The target is an archease domain-containing protein from bacteria.

Target sequence: MRRSMEWAMTTDVYRFEFDDRATREEAELTLHLATYAVEGLFGAARVRMDVGYHVDEPRHAITIDGTTDVGAALVQVFTSLALREFGEEAFRVRRMPVPTAAEGRAA

Starting binder: NEDERSSRYGKLRALIEIILQVLRILRWLRRKLRGDREEYAELSRMLFRLFKAANKDEKARRRLSKMLKEIVSDPDITVEEIRRMLKSQ

In silico complex, binder last:
């Protein structure tokens, strides 16, 4: 059984909270490499339009927008890398559902 | 389409190991070159260039993967040897 394409607004924003500033800075390098990999698959225009992240420096956190297919791929790659590099004990990940907006992202 | 989406994830999964090896080498170089920011920056740019090419071209990806494995598997590798390998690409 095959499901229809999911609405982008049913996916989440992902918040990665690191133990300290040094780990968060290492994770930013990881995120940059992950972004290049995603760019190779989706193209620079899609990445420029759809990839969004925010660094919360006081809380050593990175929040990544997973509400598009490009963003979801980035979250998946980044999470896999962070687990391999830092281990589960060095950070926490929270899924933060985004309330449905009337505009909805197309596709 | 499911086939196209599955193909993209397969490519990303194959790149995860390459990314981990690139990160390992960059951190090793940063330690070895902590007194020489210019050399670290130069070697990092060369490696990023090869990584970007590997994301677009399967032959480039295979060449990079082979080179990274050779570097990581050699406990006596030197910065000069890594520079030579990066320039040969």
């Amino acid at each position: 059984m095959r499901r229809s394409m999911e609405w982008a607004m049913t996916t989440d924003v992902y918040r990665f909270e690191f133990d300290d500033r040094a780990t968060r800075e290492e994770a930013e390098l990881t995120l940059h490499l992950a972004t290049y990999a995603v760019e190779g698959l989706f193209g620079a225009a899609r990445v420029r339009m759809d990839v969004g992240y925010h660094v919360d420096e006081p809380r050593h956190a990175i929040t990544i927008d997973g509400t598009t297919d490009v963003g979801a791929a980035l979250v998946q790659v980044f999470t896999s890398l962070a687990l391999r590099e830092f281990g589960e004990e060095a950070f926490r990940v929270r899924r933060m559902p985004v309330p449905t907006a009337a505009e909805g992202r197309a596709a | 389409n499911e086939d196209e989406r599955s193909s993209r994830y397969g490519k990303l999964r194959a790149l995860i190991e390459i990314i981990l090896q690139v990160l390992r080498i960059l951190r090793w170089l940063r330690r070895k070159l902590r007194g020489d920011r210019e050399e670290y920056a130069e070697l990092s740019r060369m490696l990023f260039r090869l990584f970007k090419a590997a994301n677009k071209d399967e032959k480039a990806r295979r060449r990079l993967s082979k080179m990274l494995k050779e570097i990581v598997s050699d406990p006596d590798i030197t910065v000069e040897e890594i520079r030579r390998m990066l320039k040969s690409q």

All structures and binding changes described here are computational predictions, not observations.

## Step 1: Y9F+R27E

Q: Binder Y9 rests against target A73, and binder R27 forms a salt bridge with target E85. Is Y9F+R27E predicted to weaken or strengthen the binder's grip?

A: To weaken it greatly, so the starting design remains the incumbent, the best so far. Neither new residue makes a steady contact. Placing an acid near target E85 probably hurts, though Y9F may contribute.

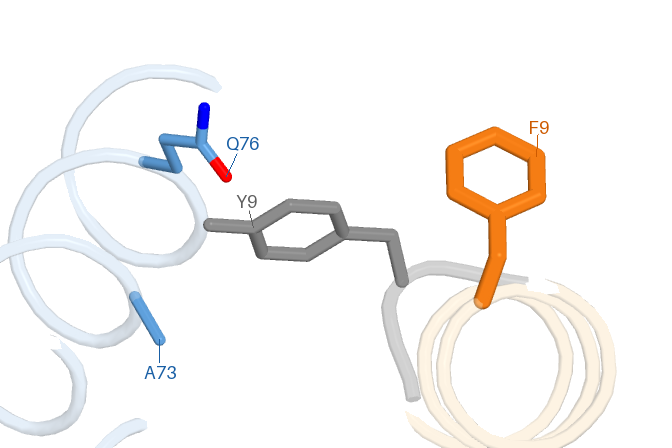
Y9F beside target A73 and Q76, with the old side chain gray, the new one orange and target residues blue. Throughout, dashed lines are the polar contacts of just the one model drawn; the text counts only contacts that most of the models share.

## Step 2: K52R

Q: Binder K52 lies against target Y36. Would the K52R variant be expected to bind better or worse than the incumbent?

A: Better, and it becomes the incumbent. Arginine keeps that contact and adds a salt bridge to target E39, plausibly through its longer reach. Binder R27 also gains a hydrogen bond to the backbone of target E26.

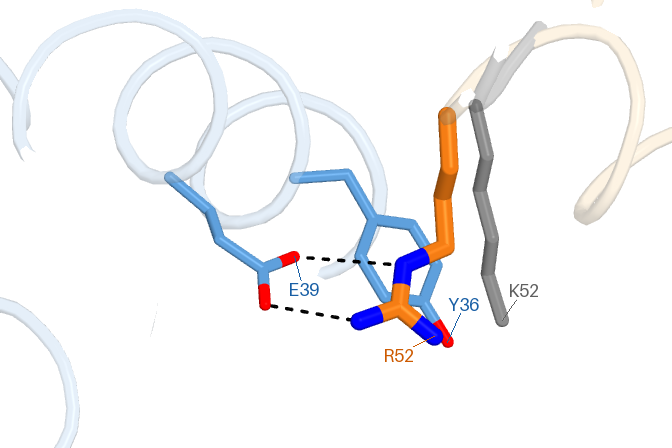
K52R with target Y36 and E39.

## Step 3: R5F+L15E+R52Q+N55T

Q: Binder R5 has no steady contact, L15 grazes target A37, R52 engages target Y36 and E39, and N55 hydrogen-bonds to that tyrosine's backbone. True or false: R5F+L15E+R52Q+N55T costs some predicted binding.

A: False; binding is retained, and the incumbent stays. Binder E15 meets target A37, T55 makes only light contact, and F5 makes none steadily. Binder Q52 loses the bridge to target E39, but binder K56 takes it over, perhaps compensating.

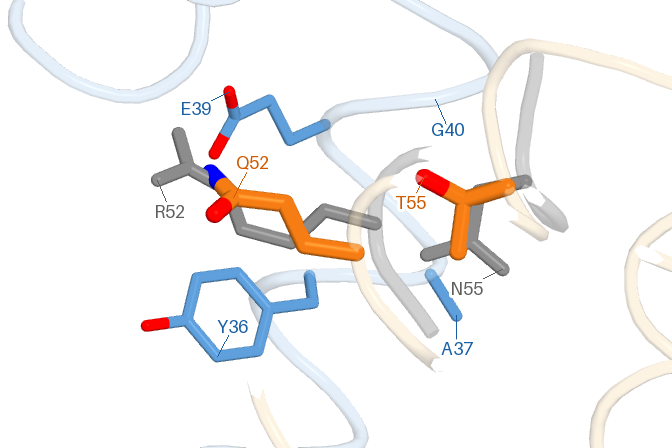
R52Q+N55T with target Y36, A37, E39 and G40.

## Step 4: L20A

Q: Binder L20 sits against target L81 and R84. What is the expected affinity change for L20A?

A: A large decrease, so the change is dropped. Alanine still reaches target R84 but loses L81. That hydrophobic contact seems important with the rest of the binder as it currently stands.

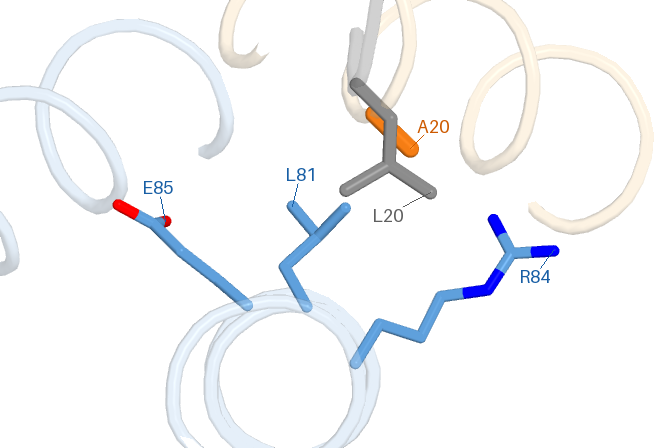
L20A with target L81, R84 and E85.

## Step 5: F48V+V72N

Q: Binder F48, in helix 2, touches target L29, H32, L33 and Y36; binder V72, in helix 3, has no steady contact. Is predicted binding worse after F48V+V72N?

A: No, it is better, and both changes carry forward. Binder V48 touches only target Y36, and binder N72 makes no steady contact. The contacts do not explain this gain, and neither change can be credited alone.

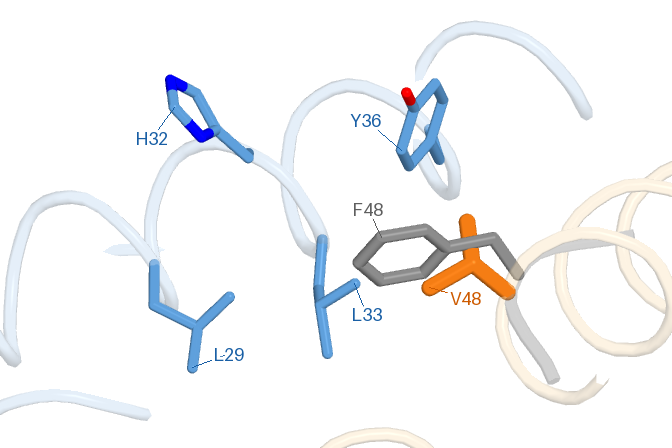
F48V with target L29, H32, L33 and Y36.

## Step 6: L20Q+R52L

Q: Binder L20 contacts target L81 and R84, while binder R52 holds target Y36 and E39. Does L20Q+R52L weaken or strengthen the modelled grip?

A: It weakens it sharply; the incumbent stands. Glutamine hydrogen-bonds to target R84 but gives up L81, while leucine keeps target Y36 but cannot pair with E39. Either loss could outweigh the new bond.

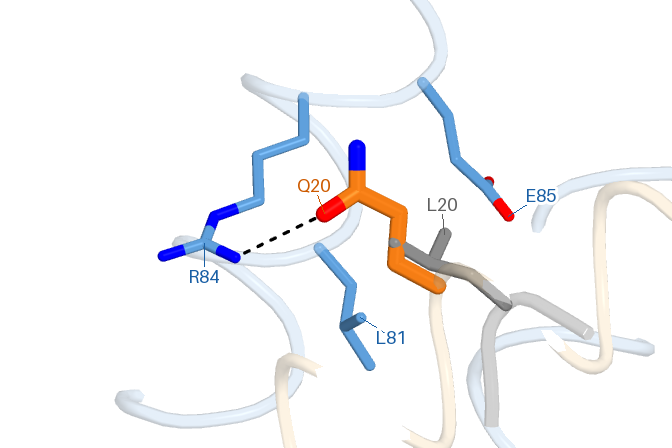
L20Q with target L81, R84 and E85.

## Step 7: L26F+R27E

Q: Binder L26 touches target L33; binder R27 bridges to target E26 and E85 and hydrogen-bonds to target T30. Would L26F+R27E be predicted to bind better or worse than the incumbent?

A: Far worse, and it is discarded. Phenylalanine adds contact with target L29, but binder E27 has no steady partner. Both variants carrying R27E fare badly, suggesting repulsion from this acidic patch, although neither isolates the change.

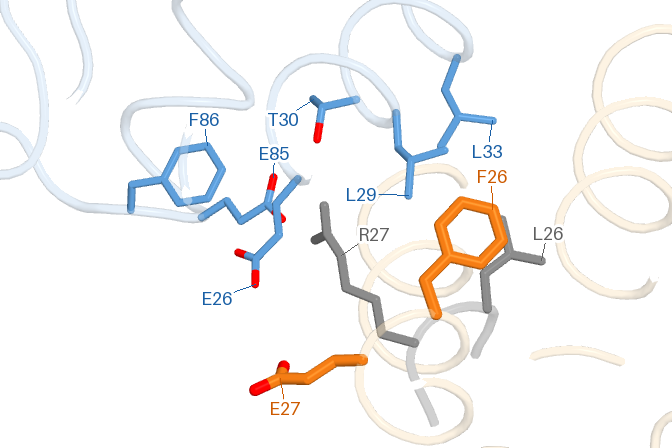
L26F+R27E with target E26, L29, T30, L33 and E85.

## Step 8: E17D+L20N+L26R+R27K

Q: Binder E17 pairs with target R84, L20 touches target L81 and R84, L26 meets target L33, and R27 holds target E26, T30 and E85. True or false: E17D+L20N+L26R+R27K costs some predicted binding.

A: True, binding is lost; the incumbent remains. The binder shifts, and its R26 takes over the partners of R27. Binder D17 and K27 lack steady contacts, and N20 loses target L81. Relocating the arginine apparently cannot offset these losses.

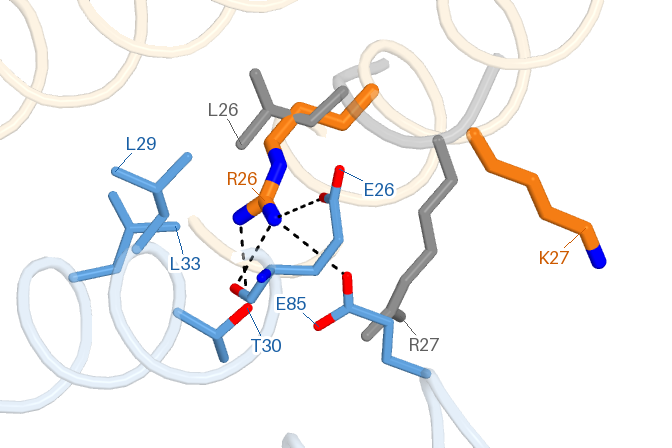
L26R+R27K with target E26, T30 and E85, the old binder overlaid on the new pose.

## Step 9: S7T

Q: Binder S7, early in helix 1, has no lasting target contact. Is predicted binding worse after S7T?

A: No, it is about the same, and serine stays. Threonine makes no steady contact either, so its extra methyl group probably matters little.

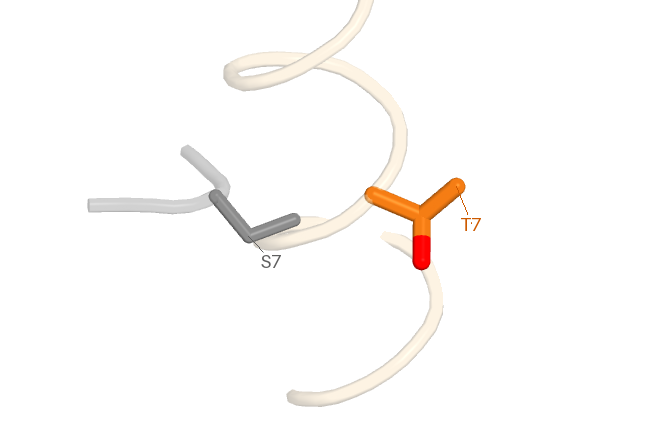
S7T, the old binder overlaid on the new pose, with no target residue near enough to draw.

## Step 10: L26M+V48L+R52K+N55Q

Q: Binder L26 touches target L33. Binder V48, R52 and N55 surround target Y36, with R52 also reaching target E39 and N55 target A37. What is the expected affinity change for L26M+V48L+R52K+N55Q?

A: A decrease, so nothing carries forward. Methionine adds target L29, leucine adds target L33, and glutamine keeps the backbone hydrogen bond. Lysine, however, loses the bridge to target E39, a likely cost because it reverses step 2.

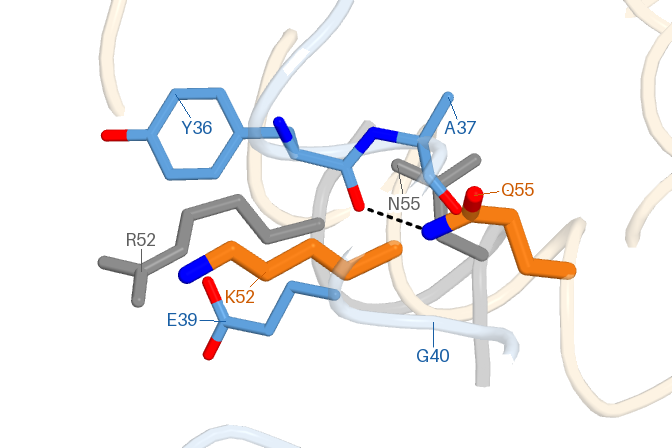
R52K+N55Q with target Y36, A37, E39 and G40.

## Step 11: L12Q+L20A+V48Q+N55A

Q: Binder L12 currently has no steady contact, L20 touches target L81 and R84, V48 meets target Y36, and N55 engages target Y36 and A37. Does L12Q+L20A+V48Q+N55A weaken or strengthen the predicted grip?

A: It strengthens it, and all four changes enter the incumbent. Binder Q12 lies against target L41 and V77 and hydrogen-bonds to target Q76. Binder Q48 meets target L33, and both alanines only skim the surface. Binder K11 gains a hydrogen bond to the backbone of target G40, while binder L15 settles against target A37 and L41. These gains may offset L20A, so costly alone in step 4.

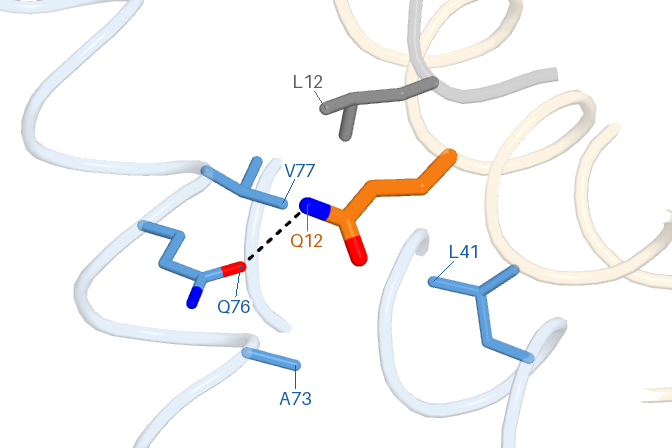
L12Q with target L41, A73, Q76 and V77, the old binder overlaid on the new pose.

## Step 12: F51R+A55H

Q: Binder F51 covers target L33, Y36 and A37; binder A55 brushes target Y36, A37 and G40. Would F51R+A55H be expected to bind better or worse than the incumbent?

A: Far worse, and it is set aside. No reliable bound arrangement emerges, so the new contacts are unknown. Arginine may suit this hydrophobic patch poorly, or histidine may crowd it.

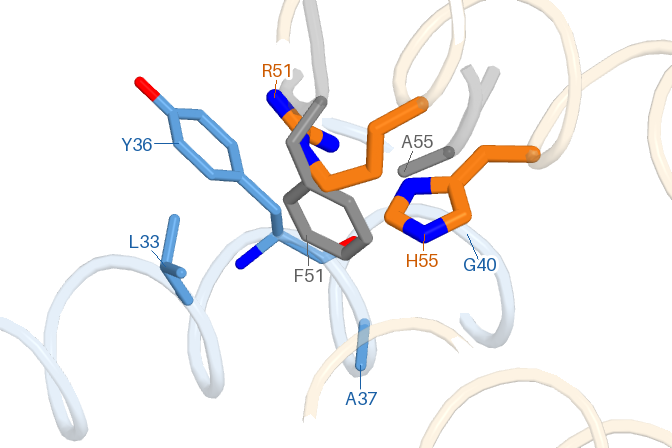
F51R+A55H with target L33, Y36, A37 and G40.

## Step 13: L26I

Q: Binder L26 now leans on target L29. True or false: L26I costs some predicted binding.

A: False; binding is retained, and the incumbent is unchanged. The similarly hydrophobic isoleucine keeps that contact, which seems sufficient even though binder L23 loses touch with target E85.

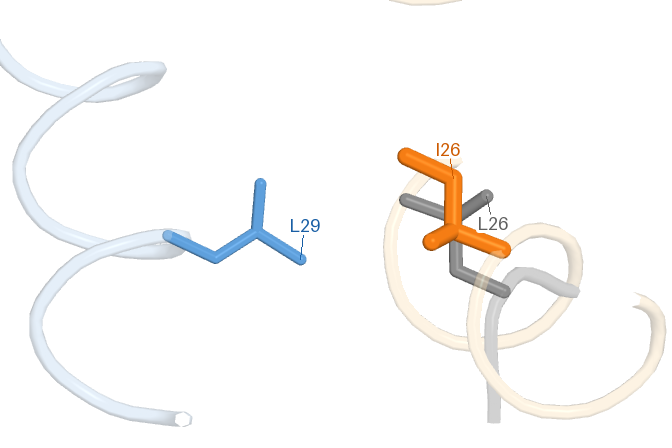
L26I with target L29.

## Step 14: L23A+A55P

Q: Binder L23 nestles among target L29, T30, L33 and E85; binder A55 skims target Y36, A37 and G40. Is predicted binding worse after L23A+A55P?

A: Yes, much worse; neither change is kept. Alanine scarcely reaches the leucine's partners. Proline meets target A37, G40 and L41, but binder K11, Q12 and L15 lose contacts there. Lost hydrophobic bulk, proline's tendency to disturb helices, or both could be responsible.

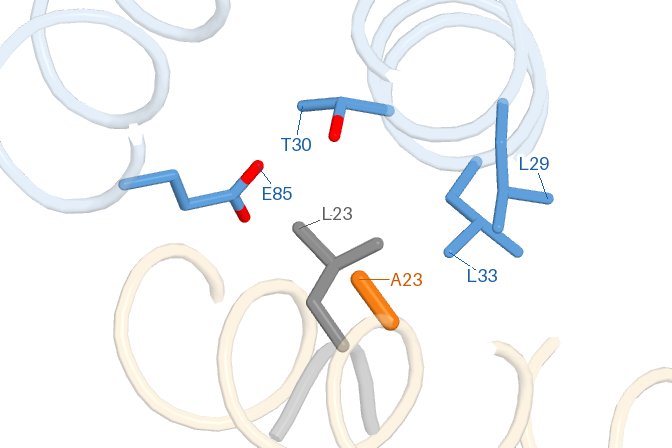
L23A with target L29, T30, L33 and E85.

## Step 15: R8H

Q: Binder R8 lies along target L41 and F42. What is the expected affinity change for R8H?

A: None to speak of, so arginine stays. Histidine only grazes target L41, and several other contacts lapse, including the hydrogen bond from binder Q12 to target Q76. That bond therefore seems dispensable.

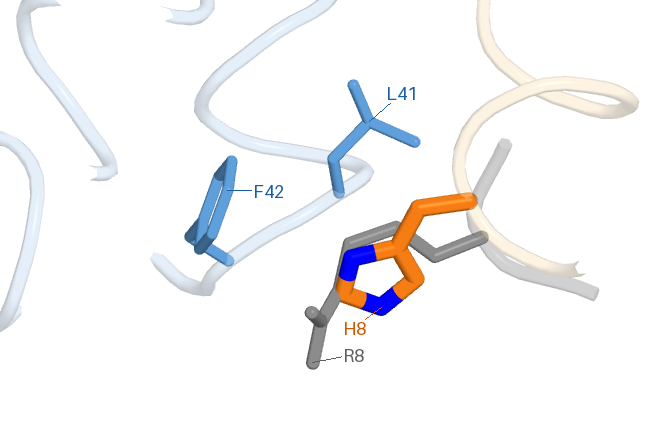
R8H with target L41 and F42.

## Step 16: Q12D+I19K+L23Q+A55T

Q: Binder Q12 contacts target L41, Q76 and V77; binder I19 touches target L33 and L81; binder L23 meets target L29, T30, L33 and E85; and binder A55 grazes the surface around target A37. Does Q12D+I19K+L23Q+A55T weaken or strengthen the modelled grip?

A: It weakens it greatly, leaving the incumbent in place. The binder docks differently: its K19 bonds to target T30 and E85, its Q23 bonds to target L81, R84 and E85, and its D12 and T55 lack steady contacts. The polar bonds probably cannot replace the hydrophobic fit.

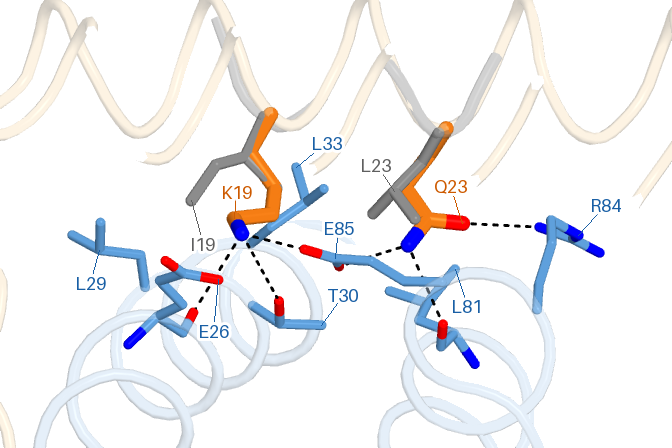
I19K+L23Q with target T30, L33, L81, R84 and E85, the old binder overlaid on the new pose.

## What this target wants

The best design is the incumbent from step 11, carrying L12Q+L20A+F48Q+K52R+N55A+V72N. It is predicted to bind far better than the start, with a confidently modelled interface.

Final binder: NEDERSSRYGKQRALIEIIAQVLRILRWLRRKLRGDREEYAELSRMLQRLFRAAAKDEKARRRLSKMLKEINSDPDITVEEIRRMLKSQ

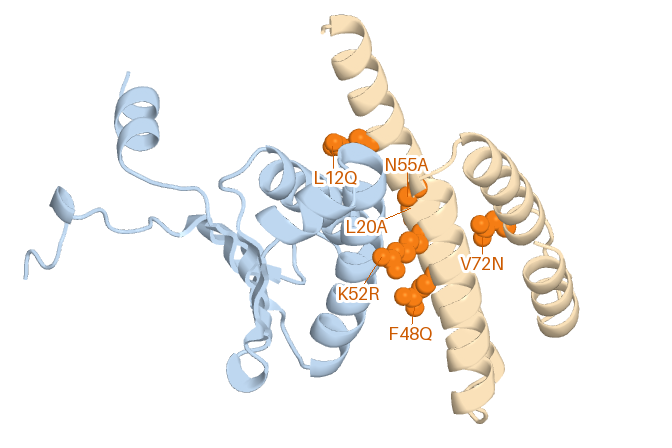
The final complex, with the target pale blue, the binder pale orange and side chains that differ from the start as orange spheres.

The predictions favor a hydrophobic center: binder I16, I19, L23 and F51 covering the target surface around L29, L33, Y36, V77 and L81. At its edges they favor arginine at binder positions 27 and 52, facing target E85 and E39 respectively, and retain binder E17 opposite target R84. Only K52R is shown to help on its own.

Binder Q12 and L15 cover the area around target L41, though glutamine is favored only as part of a combination. Binder position 26 accepts leucine or isoleucine, position 48 needs no aromatic ring, and positions 7 and 8 tolerate the changes tried.

The predictions argue, mostly from combined changes, against an acid at binder position 27, charged or polar residues at 19, 23 and 51, and alanine at 23. Shrinking binder L20 is disfavored alone and tolerated here only alongside the other changes of step 11.